The target is phosphoribosyl-ATP pyrophosphatase from Metallosphaera sedula.

Target sequence: MTDVLEELSGIIAQRLREMPEGSYTASLAKKGKGYVARKVGEEAVEVVVASLSEGRERVVSETADLIYHLLVLLAMEGISLDEVRDELRRRMK

Starting antibody Fv, its heavy (H:) and light (L:) chains each numbered sequentially: VH: EVQLVESGGGLVQPGGSLRLSCAASGFTFSYYWMNWVRQAPGKGLEWVGQIETKVGGGTTHYAESVKGRFTISRDDSKNSLYLQMNSLKTEDTAVYYCARQGIQFDELIVYWGQGTTVTVSS VL: DIVMTQTPLSLSVTPGQPASISCKSSQSLAHKMHGNAVNWVLQKPGQSPQRLIYEGTKRASGVPDRFSGSGSGTDFTLKISRVEAEDVGVYYCMQLLDFLTFGQGTKLEIK

Predicted complex (target, then binder):
Amino acid sequence: MTDVLEELSGIIAQRLREMPEGSYTASLAKKGKGYVARKVGEEAVEVVVASLSEGRERVVSETADLIYHLLVLLAMEGISLDEVRDELRRRMK
Amino acid sequence: EVQLVESGGGLVQPGGSLRLSCAASGFTFSYYWMNWVRQAPGKGLEWVGQIETKVGGGTTHYAESVKGRFTISRDDSKNSLYLQMNSLKTEDTAVYYCARQGIQFDELIVYWGQGTTVTVSS
Amino acid sequence: DIVMTQTPLSLSVTPGQPASISCKSSQSLAHKMHGNAVNWVLQKPGQSPQRLIYEGTKRASGVPDRFSGSGSGTDFTLKISRVEAEDVGVYYCMQLLDFLTFGQGTKLEIK
Repeated sequence: MTDVLEELSGIIAQRLREMPEGSYTASLAKKGKGYVARKVGEEAVEVVVASLSEGRERVVSETADLIYHLLVLLAMEGISLDEVRDELRRRMK
Repeated sequence: EVQLVESGGGLVQPGGSLRLSCAASGFTFSYYWMNWVRQAPGKGLEWVGQIETKVGGGTTHYAESVKGRFTISRDDSKNSLYLQMNSLKTEDTAVYYCARQGIQFDELIVYWGQGTTVTVSS
Repeated sequence: DIVMTQTPLSLSVTPGQPASISCKSSQSLAHKMHGNAVNWVLQKPGQSPQRLIYEGTKRASGVPDRFSGSGSGTDFTLKISRVEAEDVGVYYCMQLLDFLTFGQGTKLEIK
């Protein structure tokens, strides 16, 4: 059973490769890496705000948005989710 | 170009079975959710069911009117979607469409196939 | 289930005149990233449904600019600025937020 992050990464990669009409992921690619990097920063700030002043459901929602945009940025950089997992595992010993 | 071609329709008696196929091309089939939608003669569109990507577990969902009688499956190696219809009733008479859907937060546009006709009549 | 209600169910229009079709959902279709989870499709006589509008407001590729979508939340409208003979058929709104459900359809005819 593949976890949801790995599934999502695969979908994102396919969307970036095929650029289908109506894809939000494809639209991010058209706007460019700088735009996506800015979206990552914006979603990170929204997680902070949700944590400090909104509540559990908003923290979950904004965290999901942050993770999604991070995965898009990684895909645009040619970095697999496994590379990030391997680095985290190395730091855990 | 995205193409979805249904086949396997025909005439069948009530209580009978039929298997529909949908051949997909022009996109990477394995990364899309797929739906079956039907249209009875002179009536509107009715959702039949959905299958998620196999990477995500291949979860299926069905309209109440067909639950327990219809089974959706997919074969990503053949770029094909299937609908197994058992215990058919006259109200299942319809044109059946396969429909490609993206995941909810990425793509909110549906691509439609050509349709295949199922007639359930004694 | 999300219920989609279309009005009118039938529309007869003189060529060159505008047409408007309304669609209301039983709950909000707002989507954080995509505006609204609504498609409009046209089914021409004897054909399968074809894409017109997605996300409530965006024209699909190849759709003439006389077609436009508007609305948000629970209320959506499809407009045709000048109806042409090729526009005849049945128009459906549909939601994609929770599986798929469809409006009843609006049959457009030329008078």

Every structure here is computed, and every verdict on binding is a prediction from a modelled interface, not a measurement.

What happens in round 1, when H:G102D and H:D106T in CDR-H3 are combined with L:S61R in CDR-L2?

Prediction: The variant ranks far lower, so the starting design remains the parent sequence, the best so far. In the parent, H:Asp106 forms a salt bridge with target Arg15 and hydrogen bonds with target Ser23 and the Thr25 backbone. H:Gly102 grazes Arg15, and the L:Ser61 backbone bonds to target Glu21. Losing the aspartate's charge may hurt, but the variant cannot be placed reliably and no mutation is isolated.

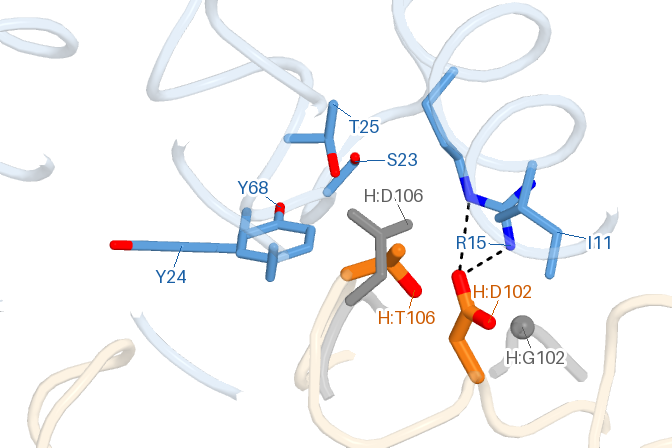
H:D106T and H:G102D near target Arg15, Ser23 and Thr25, with old side chains in gray, new ones in orange and target residues in blue. Only one of the repeated predictions is pictured each time, with dashes for its possible hydrogen bonds; a bond that most other predictions lack is treated as absent in the text.

How does H:G58Y, alone in CDR-H2, fare in round 2?

Prediction: It is predicted to bind worse and is dropped. H:Gly58 has no lasting contact with the target, and the variant's pose is uncertain, so contacts do not explain the decline.

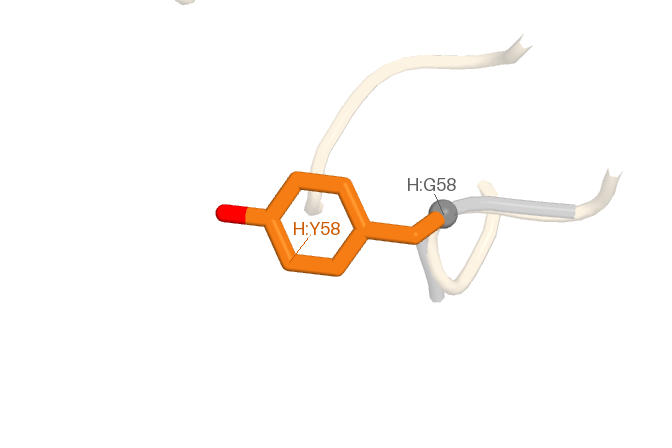
H:G58Y laid onto the parent's pose, with no target residue close enough to draw.

Round 3 joins H:Y31I and H:Y32F in CDR-H1 with H:F105H in CDR-H3. What follows from changing these aromatic residues?

Prediction: The design is far less likely to bind, by the model, and the parent sequence stands. In the parent, H:Tyr31 lies against target Gly10, Ile11 and Gln14, H:Tyr32 against Arg15, and H:Phe105 against Leu8 and Tyr68. No dependable pose emerges for the variant. Isoleucine may cover less of the helix, and histidine may be too polar for its patch, but their effects cannot be separated.

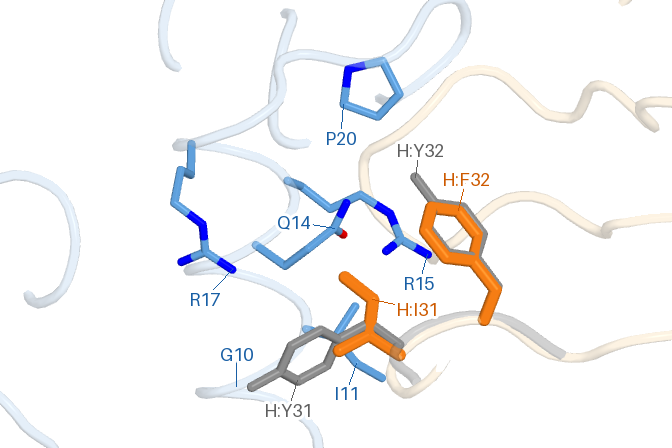
H:Y31I and H:Y32F laid onto the parent's pose, near target Gly10, Ile11, Gln14 and Arg15.

What do H:G102R, H:E107N and H:I109R, all in CDR-H3, do in round 4?

Prediction: The modelled interface deteriorates sharply, and none is kept. The parent's H:Glu107 rests on target Gly22 and Ser23, and H:Ile109 on Glu21. Adding two arginines and removing an acid makes the loop more positive, which may suit the nearby target Arg15 poorly, although there is no trustworthy pose to confirm this.

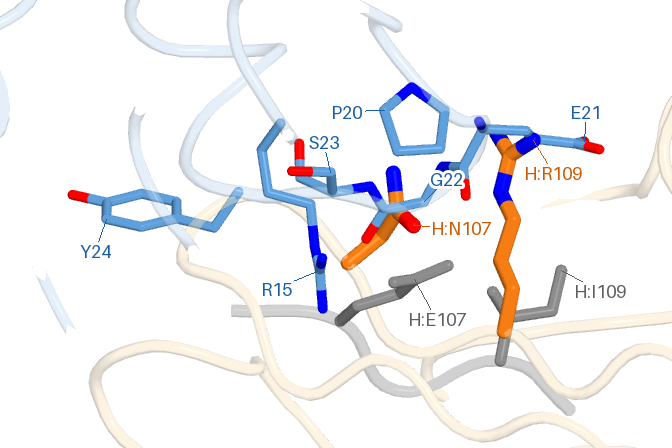
H:E107N and H:I109R laid onto the parent's pose, near target Arg15, Glu21, Gly22 and Ser23.

In round 5, how does the design respond to H:Y111I in CDR-H3, L:Y54W in the framework and L:S61I?

Prediction: It ranks about the same, and the parent sequence is retained. H:Ile111 loses the tyrosine's hydrogen bond to target Glu21, while L:Ile61 keeps its backbone bond to that residue and adds packing. L:Trp54 covers target Gly22 as tyrosine does, and H:Glu107 slips off target Ser23. The gains and losses may cancel.

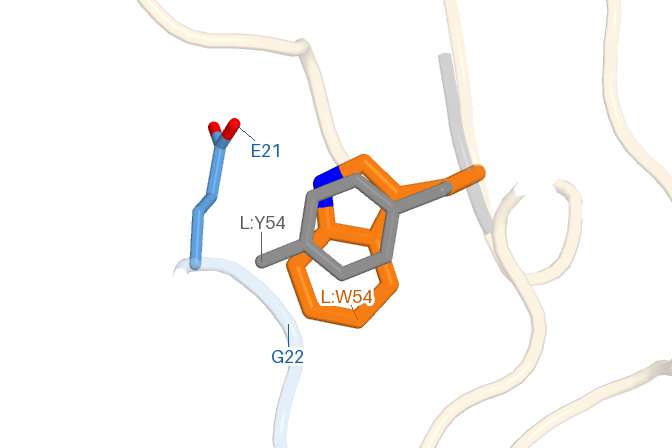
L:Y54W beside target Glu21 and Gly22.

Round 6 exchanges a small acid for a large aromatic with H:D106W. Where does this leave the design?

Prediction: It is predicted to bind about as well, and the mutation is not adopted. The salt bridge to target Arg15 disappears, but H:Trp106 settles against target Leu8, Tyr24 and Tyr68 and makes a backbone hydrogen bond with Tyr24. H:Phe105 gives up Leu8 and Tyr68, while H:Glu107 gains packing on Arg15 and a hydrogen bond to Ser23. The loop appears to redistribute its jobs, keeping the hydrophobic patch covered.

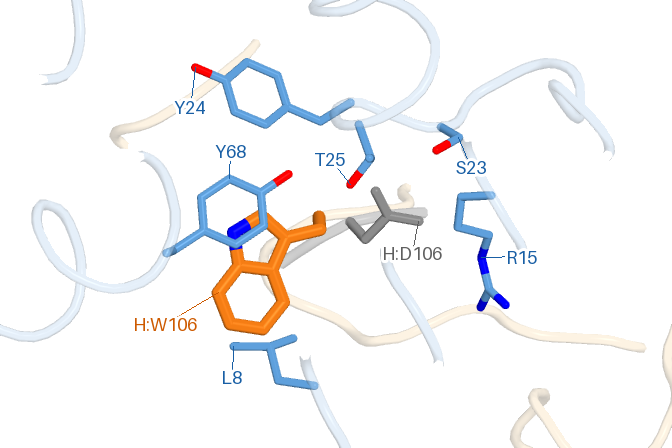
H:D106W among target Leu8, Arg15, Ser23, Tyr24 and Tyr68.

What does H:F105N do by itself in round 7?

Prediction: The variant ranks far lower and is discarded. H:Phe105 covers target Leu8 and Tyr68, whereas the asparagine variant has no reliable pose. A small polar amide probably cannot replace a ring on this hydrophobic surface, and here no tryptophan is next door to take over.

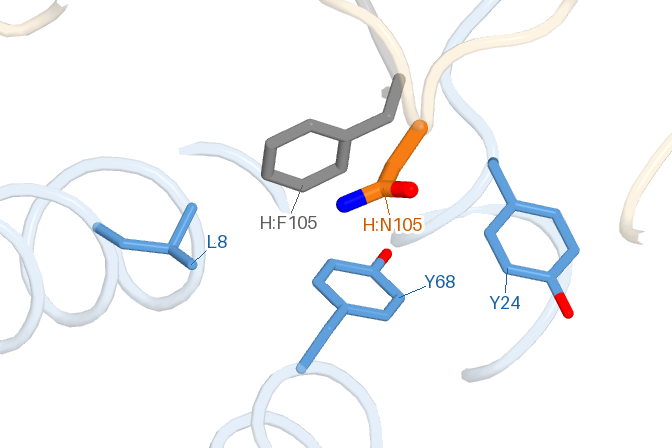
H:F105N with target Leu8, Tyr24 and Tyr68.

Round 8 enlarges a CDR-H1 ring with H:Y31W. How does the interface respond?

Prediction: The modelled interface improves, and this becomes the parent sequence. H:Trp31 keeps the packing on target Gly10, Ile11 and Gln14 and extends it to Glu7, though the backbone bond to Arg15 goes. H:Tyr32 trades packing on Arg15 for a hydrogen bond, and H:Thr28 loses its Gln14 contact and a hydrogen bond to target Glu18. Covering another turn of the helix plausibly outweighs these losses.

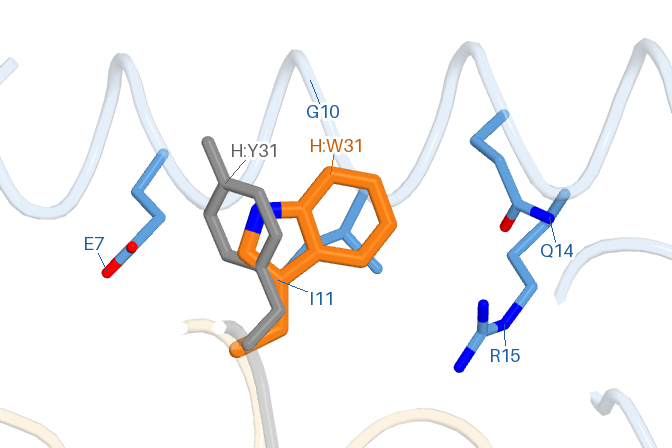
H:Y31W, with the old binder laid onto the new pose, near target Glu7, Gly10, Ile11 and Gln14.

What comes of round 9, with H:G56N in CDR-H2, H:I103P in CDR-H3 and L:M33F in CDR-L1?

Prediction: The design is more likely to bind, by the model, and all three are carried forward. L:Met33 touches target Tyr24 and Tyr68, whereas L:Phe33 meets Tyr24, Asp65 and His69. H:Pro103 gives up the isoleucine's packing on target Ile11 and only brushes Arg15. H:Asn56, like the glycine, makes no steady contact, and the L:Ser61 bond to target Glu21 is lost. The new ring may fit better, or proline may stiffen the loop, but neither is tested alone.

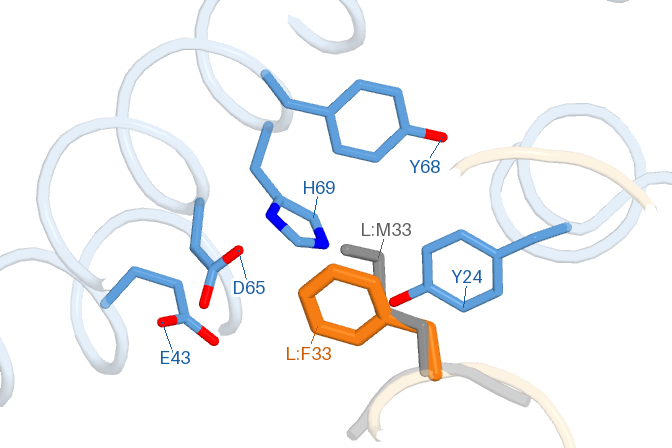
L:M33F among target Tyr24, Asp65, Tyr68 and His69.

How do H:S30N in CDR-H1, H:D106Y and H:E107L fare together in round 10?

Prediction: The variant is predicted to bind far worse and is set aside. In the current parent sequence, H:Asp106 and H:Glu107 both form salt bridges with target Arg15, and the aspartate also bonds to target Ser23, Tyr24 and Thr25. H:Ser30 only skims target Glu7. The variant's placement is uncertain. Since round 6 tolerates an aromatic in place of H:Asp106, losing both acids at once may be the trouble.

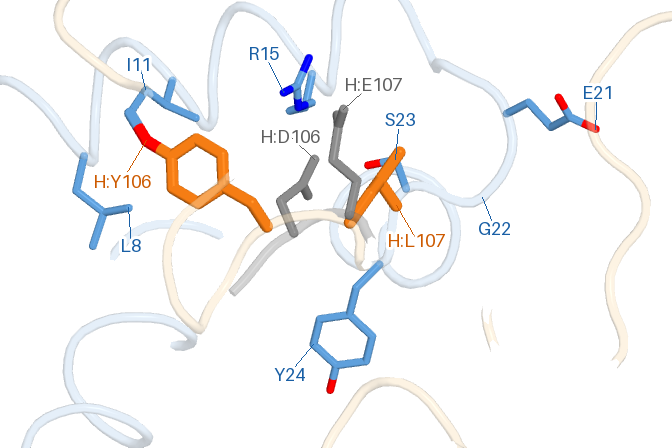
H:D106Y and H:E107L near target Arg15, Ser23 and Tyr24.

In round 11, what is the effect of H:W33Y in CDR-H1?

Prediction: The ranking hardly moves, and the parent sequence stays. Neither ring makes steady contact with the target. The L:Ser61 backbone bond to target Glu21 returns, without evident benefit.

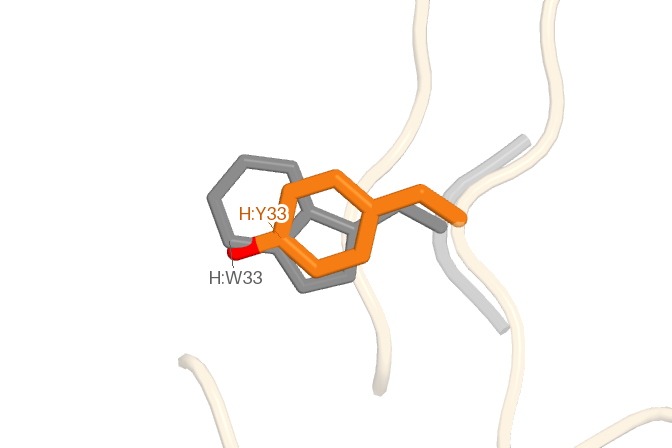
H:W33Y, with no target residue near enough to draw.

Round 12 combines H:W33Y and H:G58Y with L:D98S in CDR-L3. How does the set perform?

Prediction: It ranks higher, and all three enter the parent sequence. None of these positions holds a steady target contact before or after. The L:Ser61 bond to target Glu21 returns, but it also does so in round 11, so contacts leave the gain unexplained. H:W33Y alone is neutral and H:G58Y alone is unfavorable in an earlier parent, so either L:D98S or the combination could be responsible.

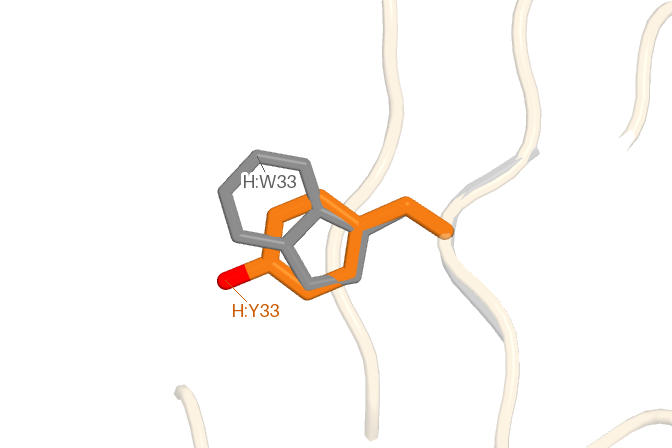
H:W33Y in the round 12 variant, with no target residue within drawing range.

What does the swap between isomers, H:I109L, bring in round 13?

Prediction: The modelled interface is essentially unchanged, and isoleucine stays. Both side chains only graze target Glu21 and Gly22, so the position of the branch probably matters little.

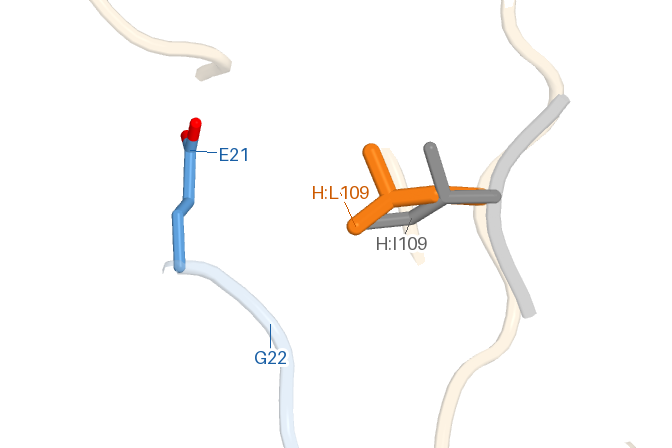
H:I109L beside target Glu21 and Gly22.

How does H:W31Y, restoring the starting residue, play out in round 14?

Prediction: The design is less likely to bind, by the model, so tryptophan is kept. H:Tyr31 reaches the same target residues, Glu7, Gly10, Ile11 and Gln14, and H:Tyr32 regains packing on Arg15. The preference agrees with round 8, but suggests that tryptophan's advantage lies in how fully it covers the helix, since reaching Glu7 is not enough.

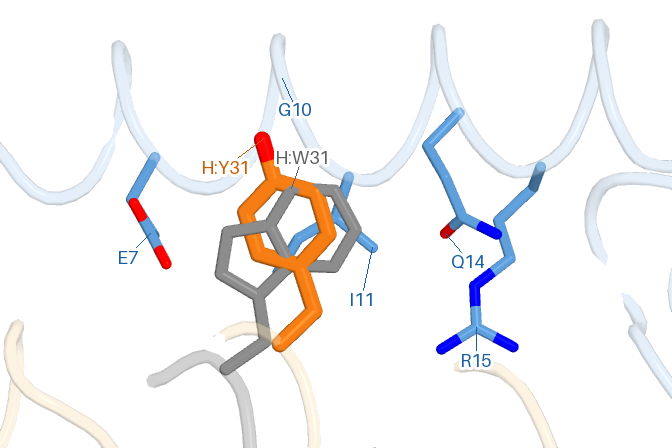
H:W31Y against target Glu7, Gly10, Ile11 and Gln14.

Round 15 introduces H:Y32F, L:F33G and L:S61T. What is their joint effect?

Prediction: The modelled interface deteriorates, and the parent sequence holds. Lacking a hydroxyl, H:Phe32 loses the hydrogen bond to target Arg15. L:Gly33 leaves target Asp65 and His69 and scarcely reaches Tyr24. New hydrogen bonds from L:Thr61 to target Glu21 and from H:Thr28 to target Gln14 apparently fail to compensate, though which loss matters more is unknown.

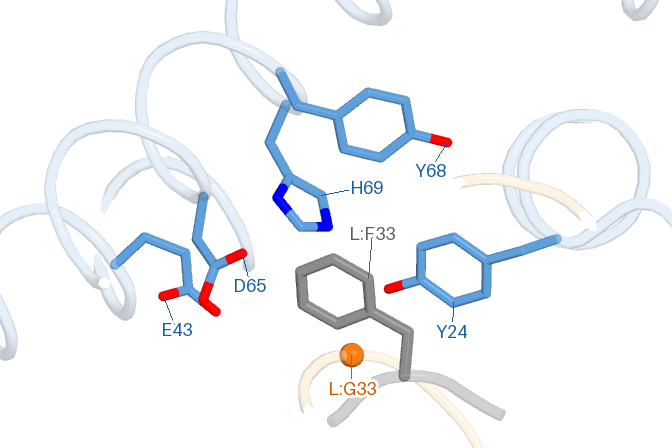
L:F33G near target Tyr24, Asp65 and His69.

What happens with L:S61N alone in round 16?

Prediction: Predicted binding stays about level, and serine remains. L:Asn61 keeps the backbone hydrogen bond to target Glu21 and adds packing there. A bond made by the backbone needs no particular side chain, which may be why it also survives with isoleucine and threonine.

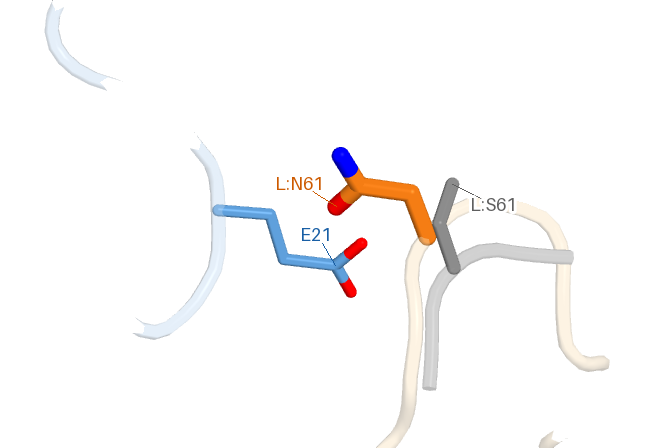
L:S61N beside target Glu21.

How does H:S30N fare on its own in round 17?

Prediction: It ranks alongside the parent sequence and is not taken up. Serine and asparagine both make only glancing contact with target Glu7. This hints that the fall in round 10 comes from the CDR-H3 mutations, although the parents differ.

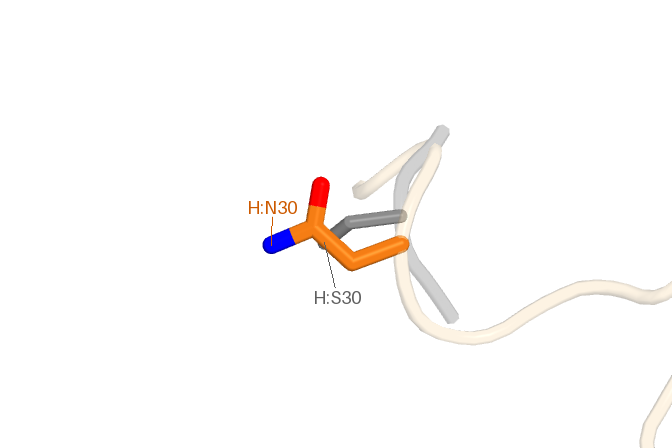
H:S30N, with no target residue close enough to show.

The best design is that of round 12, which ranks far higher than the start and has a confidently predicted interface. It carries H:Y31W, H:W33Y, H:G56N, H:G58Y, H:I103P, L:M33F and L:D98S.

Final sequence: VH: EVQLVESGGGLVQPGGSLRLSCAASGFTFSWYYMNWVRQAPGKGLEWVGQIETKVNGYTTHYAESVKGRFTISRDDSKNSLYLQMNSLKTEDTAVYYCARQGPQFDELIVYWGQGTTVTVSS VL: DIVMTQTPLSLSVTPGQPASISCKSSQSLAHKFHGNAVNWVLQKPGQSPQRLIYEGTKRASGVPDRFSGSGSGTDFTLKISRVEAEDVGVYYCMQLLSFLTFGQGTKLEIK

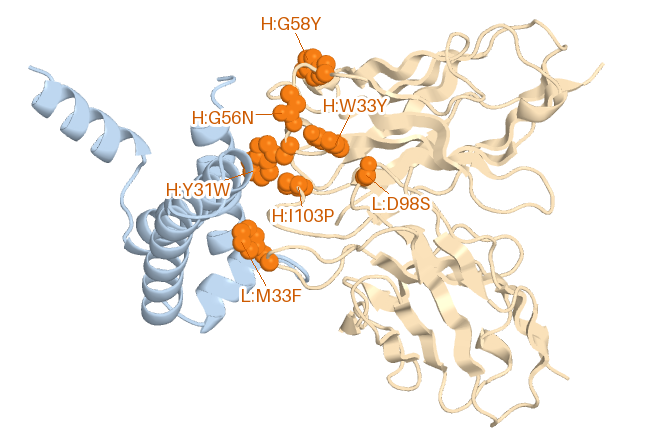
The final complex, with the target in pale blue, the binder in pale orange and side chains that differ from the start as orange spheres.

Against this target, the predictions favor aromatic packing combined with an acidic CDR-H3. The clearest preferences are H:Trp31 over tyrosine along the target helix from Glu7 to Gln14, and a hydrophobic ring on target Leu8 and Tyr68, supplied by H:Phe105. L:Phe33 against target Tyr24, Asp65 and His69 also appears useful, though it is only tested in combination.

Target Arg15 is met by H:Asp106, H:Glu107 and a hydrogen bond from H:Tyr32, with the aspartate also bonding along target Ser23 to Thr25. L:Lys32 pairs its positive charge with target Glu62 and Asp65, H:Val55 rests on target Thr2 and Glu7, and L:His34 on Tyr24, but no round tests these three. The edge near target Glu21 and Gly22, where L:Tyr54 and L:Ser61 sit, accepts several side chains.

The predictions argue against making H:Phe105 small and polar and, less directly, against removing both CDR-H3 acids, loading that loop with arginines or stripping away the L:Phe33 ring. Positions without steady contacts still deserve testing, because their predicted effects can differ in combination.